Mutational analysis of a minibinder against a DCL family protein

The binder covered a surface of the target, a DCL family protein from Betaproteobacteria, formed by the end of a helix, the loop that follows it and a neighboring pair of strands joined by a turn. The starting design was a helical minibinder of 89 residues that faced this surface with its first and fourth helices. All complexes were modeled, and the binding outcomes drawn from them are predictions, not measurements.

Target sequence: MARKKPIVLETISFDTQTLALNFFHEMLQRYVPGEQVMPEDTLHLAELFKRHPTYLSKVGPGVKYFEVMPEQFNSQCFCAVLNDGTKEGFSYRKCVTQKGD

Starting binder sequence: MSAEQQLRVLRAALYRVVYRRGLPPGRRRAAAAGFRAAVRAARRGRSFEEMVEAVGEYLLPEERRLFEELARRKERILERAYAEFDRRQ

Predicted structure:
Amino acid sequence: MARKKPIVLETISFDTQTLALNFFHEMLQRYVPGEQVMPEDTLHLAELFKRHPTYLSKVGPGVKYFEVMPEQFNSQCFCAVLNDGTKEGFSYRKCVTQKGD
Amino acid sequence: MSAEQQLRVLRAALYRVVYRRGLPPGRRRAAAAGFRAAVRAARRGRSFEEMVEAVGEYLLPEERRLFEELARRKERILERAYAEFDRRQ
């Protein structure tokens, strides 16, 4: 059997990357573009965001809240709305895998 | 609003209503069947309201009431978001 690669966040942990990916995929599916992420989901999403490969450059002056934004081809992604009003879209997949391009 | 966007609204509403923790697995299967009925309705050119009705026939009465409320609210939110996104492109 392949070895597990657990994903450990302050607020929740997953035994494998697949479990984490499924969890955040299902979270994103609960929203449509333009919605603010609810408080319970924000707790987990904030901890996930810290894992993003370019977190330090994306976080800027700090995250005020999260929302869902539209993307090309009728897709959507999470978006960090920063304290200065800047919006930083990000991939939860990159946060889980920590792989850049 | 495209049929694909309408189906996204219905999926999001179903995820809020039925894919919650603590519900029996049969509720997820019923929701999946309802969503497939909405896909078929969309392929036949049915209206958003007809698609909502198609899903609702697979839901328990309390689920249906909440689903319809959420679907209509999310539809308005999504329409505004894509209108703004399209203007910025």

Each mutant was compared with the reference, meaning the best design up to that point, and its mutations were carried forward only if it became the new reference. Residues belong to the binder unless assigned to the target.

Ala12→Glu altered a helix 1 residue that lay in light contact with target Gln29, Arg30, Tyr31 and Val32. Predicted binding was reduced. The glutamate packed against target Arg30, but Gln5 and Arg8 lost their hydrogen bonds to target Asn74, and Lys74 no longer packed against target Val32. A larger, charged side chain probably fitted poorly so close to the target loop.

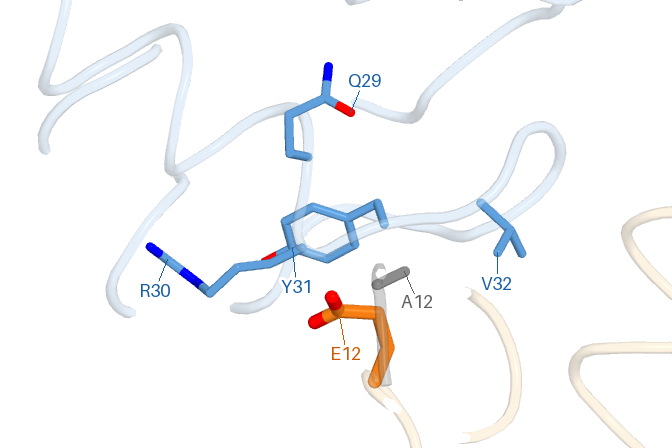
Ala12→Glu beside target Gln29, Arg30, Tyr31 and Val32, with the old side chain in gray, the new one in orange and target residues in blue. Dashes in these pictures mark polar contacts in a single prediction; some don't hold up in repeat predictions, and the text doesn't count them.

Arg16→Glu, Leu78→Met and Tyr82→Arg were introduced together. Arg16 had rested on target Arg30 and Met38, and Leu78 on target Val32 and Pro33, while Tyr82 had contacted target Pro33 and Pro70 and hydrogen bonded to the backbone of target Ser75. This mutant was a far poorer predicted binder and could not be placed reliably on the target. Losing an aromatic ring against the prolines may have been costly, but the mutations were not separated.

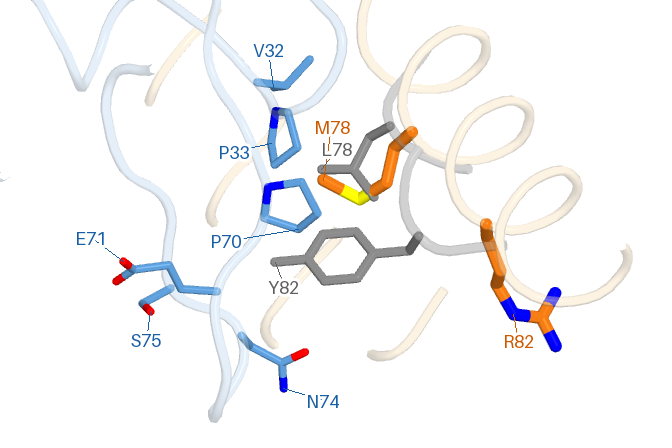
Tyr82→Arg and Leu78→Met, laid onto the reference pose, near target Val32, Pro33, Pro70 and Ser75.

Lys74→Trp replaced a helix 4 residue that hydrogen bonded to the backbone of target Arg30, packed against target Val32 and formed a salt bridge with target Glu35. Predicted binding was greatly reduced, and no dependable binding arrangement emerged. The bulky, neutral ring presumably could not replace an amino group that served both a backbone carbonyl and a carboxylate.

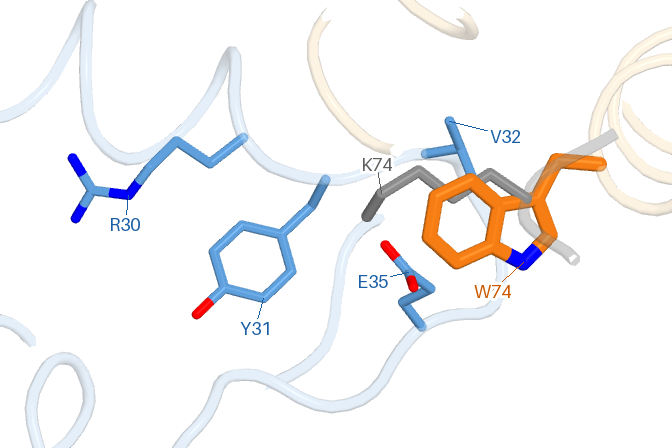
Lys74→Trp with target Arg30, Tyr31, Val32 and Glu35.

Gln89→Met changed the last residue of the binder, which only grazed target Gln72. Predicted binding was essentially unchanged. Methionine found no consistent partner, suggesting that the chain end contributed little.

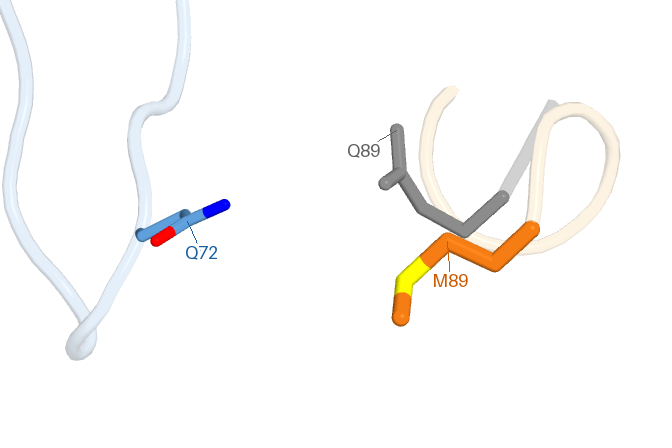
Gln89→Met near target Gln72.

Glu4→Asn, near the start of helix 1, modified a residue in marginal contact with target Asn74. The mutant was a better predicted binder and became the reference. Asn4 made equally slight contact, and Gln5 lost its hydrogen bond to target Asn74, so the contacts did not explain the gain.

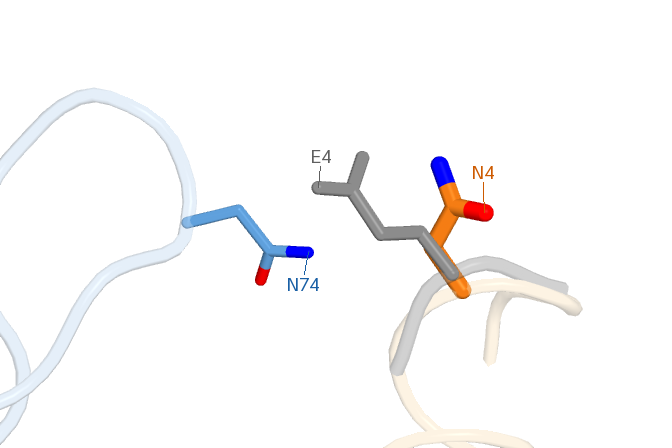
Glu4→Asn beside target Asn74.

The next mutant combined Arg8→Met, Lys74→Thr and Leu78→Phe. Arg8 had lain against target Asn74 and Ser75, hydrogen bonding to the backbone of the former. Lys74 had engaged target Arg30, Val32 and Glu35, and Leu78 had covered target Val32 and Pro33. The combination reduced predicted binding. Phe78 kept the leucine's partners, but Met8 made only glancing contacts and Thr74 retained only target Val32. The lost polar interactions were a plausible cause, although no single mutation could be blamed.

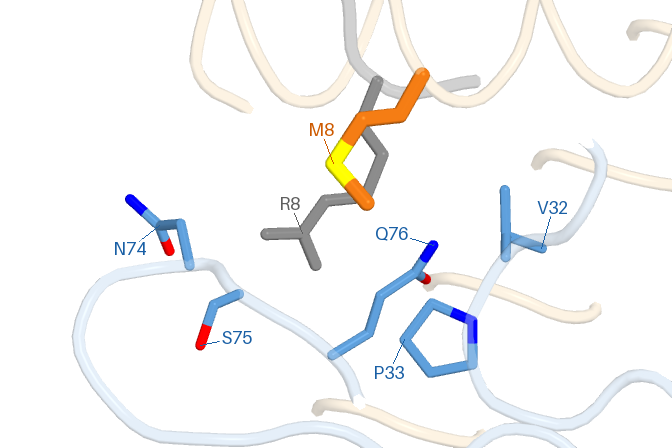
Arg8→Met with target Val32, Asn74, Ser75 and Gln76.

Lys74→Arg kept the positive charge of the residue that linked the target's Arg30 backbone, Val32 and Glu35. The result was a much poorer predicted binder with no reliable position on the target. Charge alone thus seemed insufficient, and the broad guanidinium group may not have matched a site suited to lysine's compact amino group.

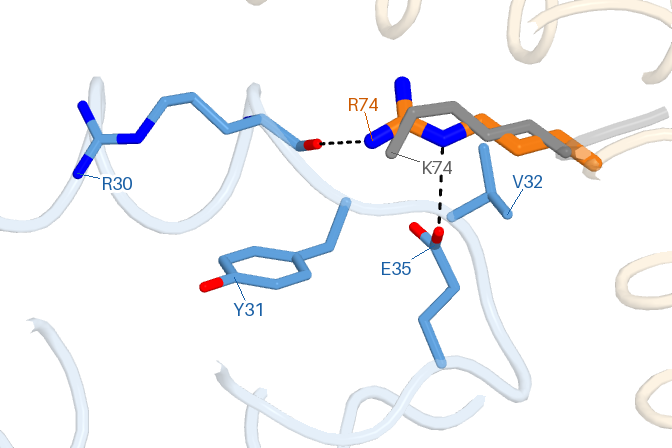
Lys74→Arg with target Arg30, Tyr31, Val32 and Glu35.

Leu78→Pro altered the helix 4 residue lying over target Val32 and Pro33. Predicted binding was sharply reduced, and the placement of the binder became uncertain. Proline lacks the backbone amide hydrogen needed within a helix and probably distorted the segment carrying Lys74 and Tyr82.

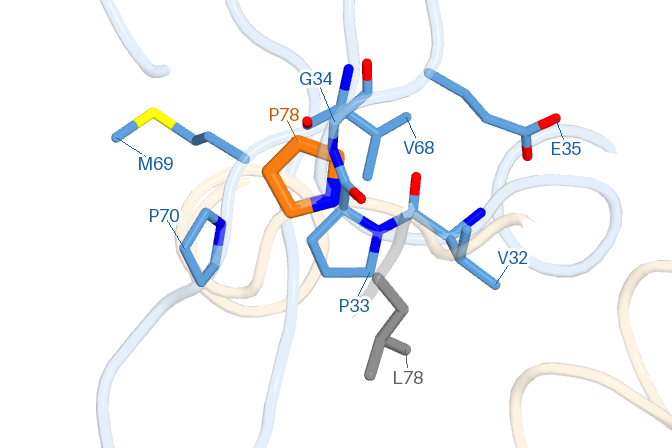
Leu78→Pro, laid onto the reference pose, near target Val32, Pro33, Gly34 and Pro70.

Arg16→Thr shortened a helix 1 side chain that leaned on target Arg30. Predicted binding was greatly improved, and this mutant, which also carried Asn4, became the reference. Thr16 hydrogen bonded to the backbone of target Arg30, Ala12 packed against the same residue, and Tyr19 gained a hydrogen bond to target Glu40. A short hydroxyl side chain likely allowed a closer fit while removing a positive charge from beside the target arginine.

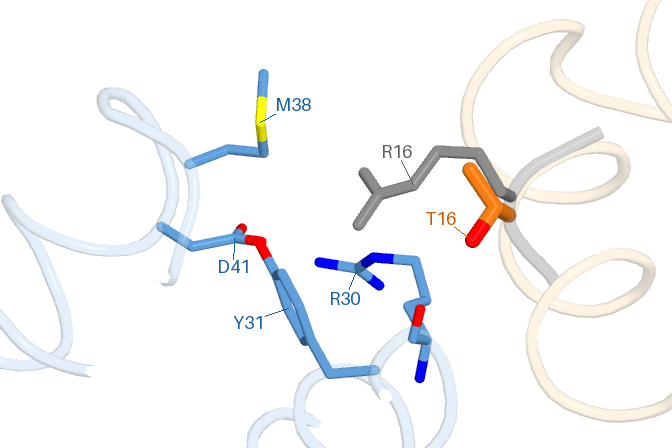
Arg16→Thr with target Arg30, Tyr31, Met38 and Asp41.

Tyr15→Gln, Tyr19→Glu and Lys74→Asn were tested as a set. Tyr15 had contacted target Gln29 and Arg30, Tyr19 target Arg30 and Glu40, and Lys74 target Arg30, Val32 and Glu35. The mutant was a far poorer predicted binder. Gln15 still touched target Arg30 and Glu19 formed a salt bridge with it, but Asn74 kept only the contact with target Val32. Loss of the lysine's polar bonds would fit the earlier results, though the tyrosine replacements may also have contributed.

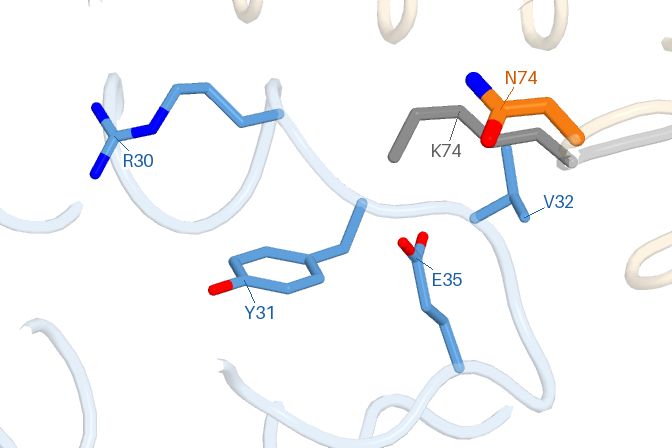
Lys74→Asn with target Arg30, Tyr31, Val32 and Glu35.

Tyr15→Arg exchanged the ring that lay against target Gln29 and Arg30 for a flexible, charged side chain. Predicted binding stayed about the same. Arg15 still packed against target Gln29, so an aromatic ring appeared unnecessary here.

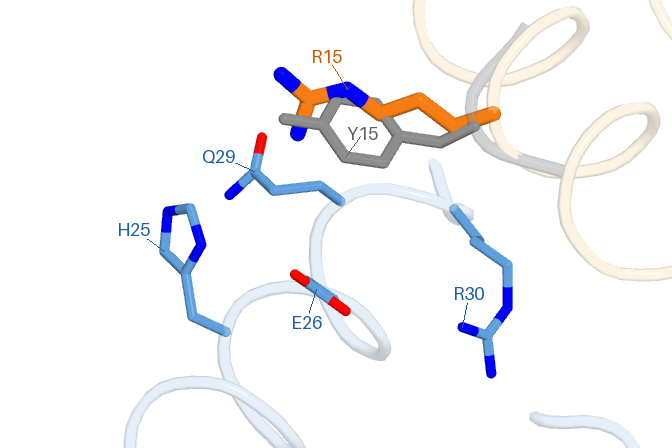
Tyr15→Arg with target His25, Glu26, Gln29 and Arg30.

Asn4→Glu restored the starting residue at a position that now had no persistent contact with the target. There was no appreciable change in predicted binding. Glu4 merely brushed target Asn74, and the earlier advantage of asparagine may have depended on the rest of the sequence.

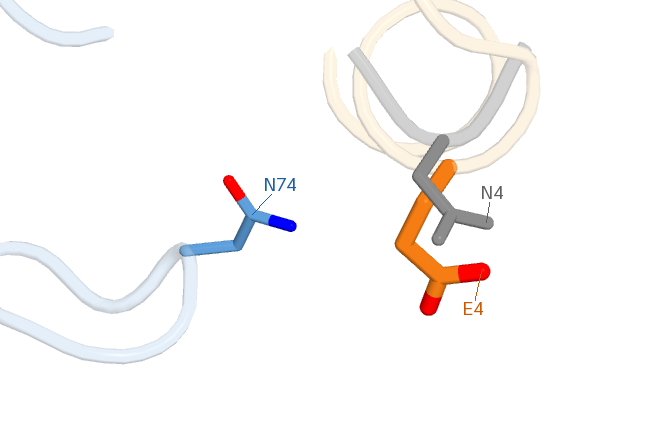
Asn4→Glu beside target Asn74.

Leu78→Ala trimmed the side chain covering target Val32 and Pro33. The mutant was a comparable predicted binder. Ala78 retained target Val32, while Ala81 picked up target Pro33 and Phe85 reached target Glu71. Unlike proline, alanine favors a helix, and neighboring contacts may have made up for its smaller size.

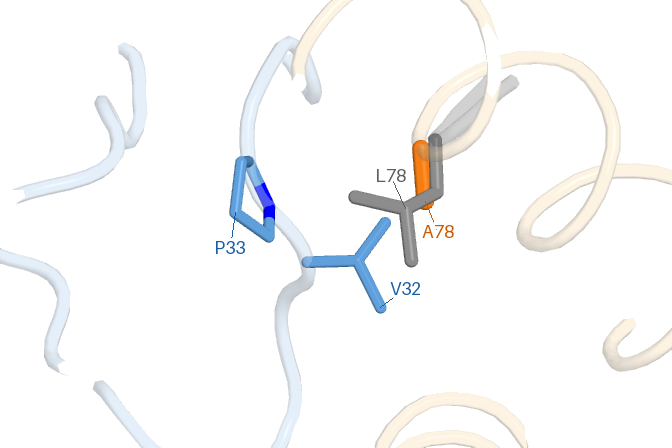
Leu78→Ala with target Val32 and Pro33.

Arg8→Thr was then combined with Tyr15→Arg and Leu78→Ala. In the reference, Arg8 hydrogen bonded to the backbone of target Asn74, Tyr15 contacted target Gln29 and Arg30, and Leu78 contacted target Val32 and Pro33. Predicted binding was improved, and all three mutations passed into the new reference. Thr8 and the backbone of Asn4 hydrogen bonded to target Asn74, Arg15 lay against target Gln29, and Val9 joined Ala78 on target Val32. Because the other two mutations had been neutral individually, the shorter Thr8 may have helped by seating helix 1 closer, but it was not tested alone and a joint effect remained possible.

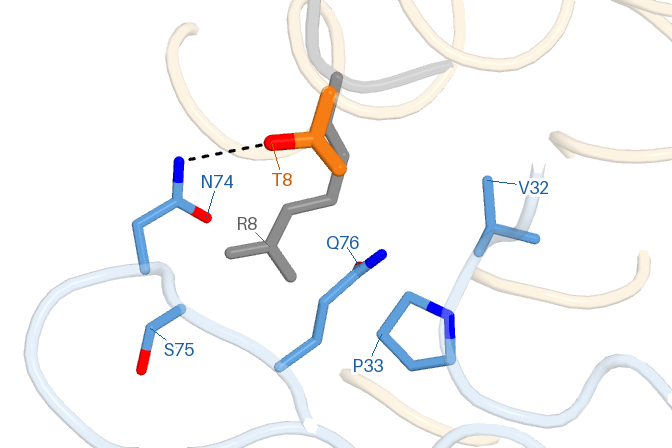
Arg8→Thr with target Val32, Asn74, Ser75 and Gln76.

Another mutant carried Ala12→Leu, Lys74→Val and Ile77→Leu. Ala12 had sat against target Arg30 and Tyr31, Lys74 had engaged target Arg30, Val32 and Glu35, and Ile77 had spanned target Val32, Gly34 and Glu35. Predicted binding was greatly reduced. The binder adopted a different pose, with Leu12 and Leu77 on target Pro33 and Val74 on target Val32. Crowding at position 12 and loss of the lysine's polar bonds could each have driven the shift.

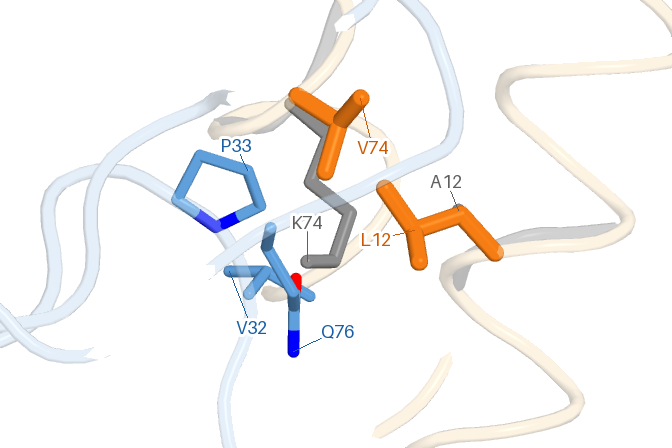
Ala12→Leu and Lys74→Val near target Val32, Pro33 and Gln76, with the reference binder laid onto the new pose.

Gln5→Tyr placed a ring at a helix 1 position that only skimmed target Asn74. Predicted binding was effectively unchanged. Tyr5 packed against that asparagine, but added contact with a polar turn apparently offered little.

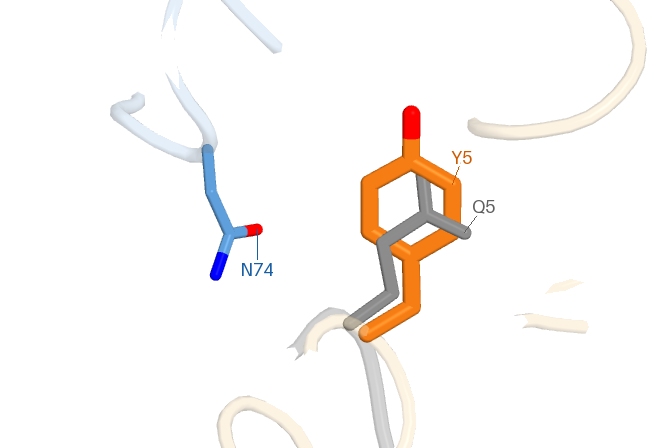
Gln5→Tyr beside target Asn74.

Tyr19→Lys replaced a helix 1 residue resting on target Arg30. This mutant was neither a better nor a poorer predicted binder. Lys19 preserved the contact, perhaps through its long aliphatic stem, and Arg11 gained a hydrogen bond to target Gln29.

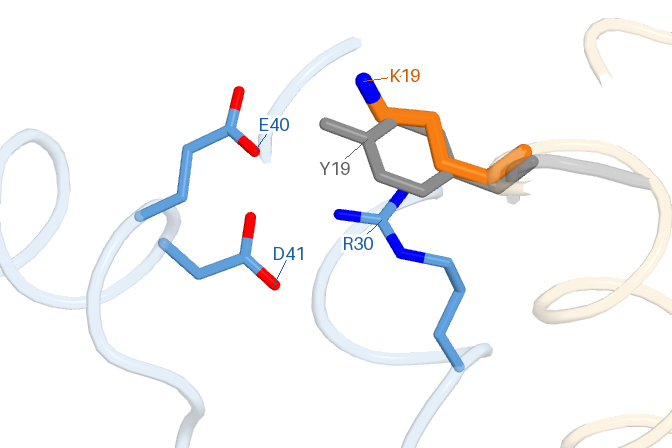
Tyr19→Lys with target Arg30, Glu40 and Asp41.

Phe85→Trp enlarged the helix 4 ring lying across target Pro70, Glu71 and Gln72. Predicted binding remained similar. Tryptophan covered the same residues, suggesting that either ring suited this strand.

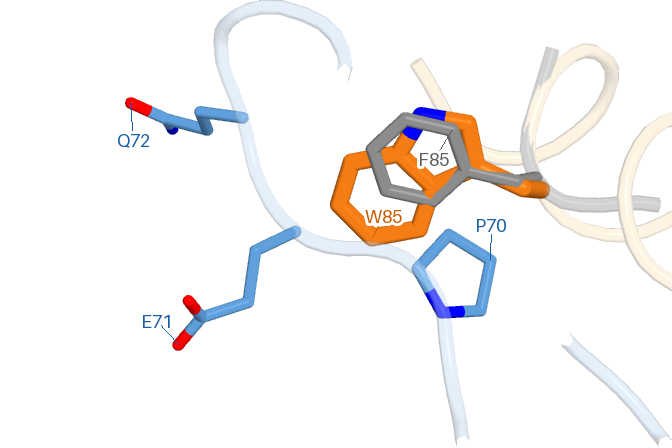
Phe85→Trp with target Pro70, Glu71 and Gln72.

The best design overall carried Glu4→Asn, Arg8→Thr, Tyr15→Arg, Arg16→Thr and Leu78→Ala. It was a far better predicted binder than the starting design, and its interface was modeled with confidence.

Final binder sequence: MSANQQLTVLRAALRTVVYRRGLPPGRRRAAAAGFRAAVRAARRGRSFEEMVEAVGEYLLPEERRLFEELARRKERIAERAYAEFDRRQ

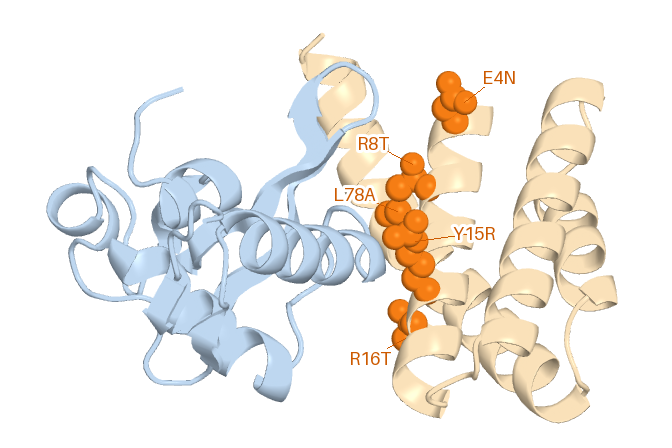
The final complex, with the target in pale blue, the binder in pale orange and the side chains that differ from the start as orange spheres.

Taken together, the predictions favored a binder that held the target segment from Arg30 to Glu35 with two helices. On helix 4, they favored lysine at position 74, where it joined the target's Arg30 backbone, Val32 and Glu35. Every mutant lacking it, even the one with arginine, was a poorer predicted binder. Ile77, Ala78, Ala81 and Tyr82 supplied largely nonpolar cover for target Val32 and Pro33, with leucine also acceptable at position 78. Either phenylalanine or tryptophan served at position 85 against the target strand.

On helix 1, the predictions favored small side chains facing the target: threonine at position 16 for the backbone of target Arg30, alanine at position 12 and, less certainly, threonine at position 8 for target Asn74. Positions 5, 15, 19 and 89 tolerated the single mutations tried, and asparagine at position 4 helped in only one background. The predictions argued against replacing Lys74, putting glutamate or possibly other large residues at position 12, and introducing proline at position 78.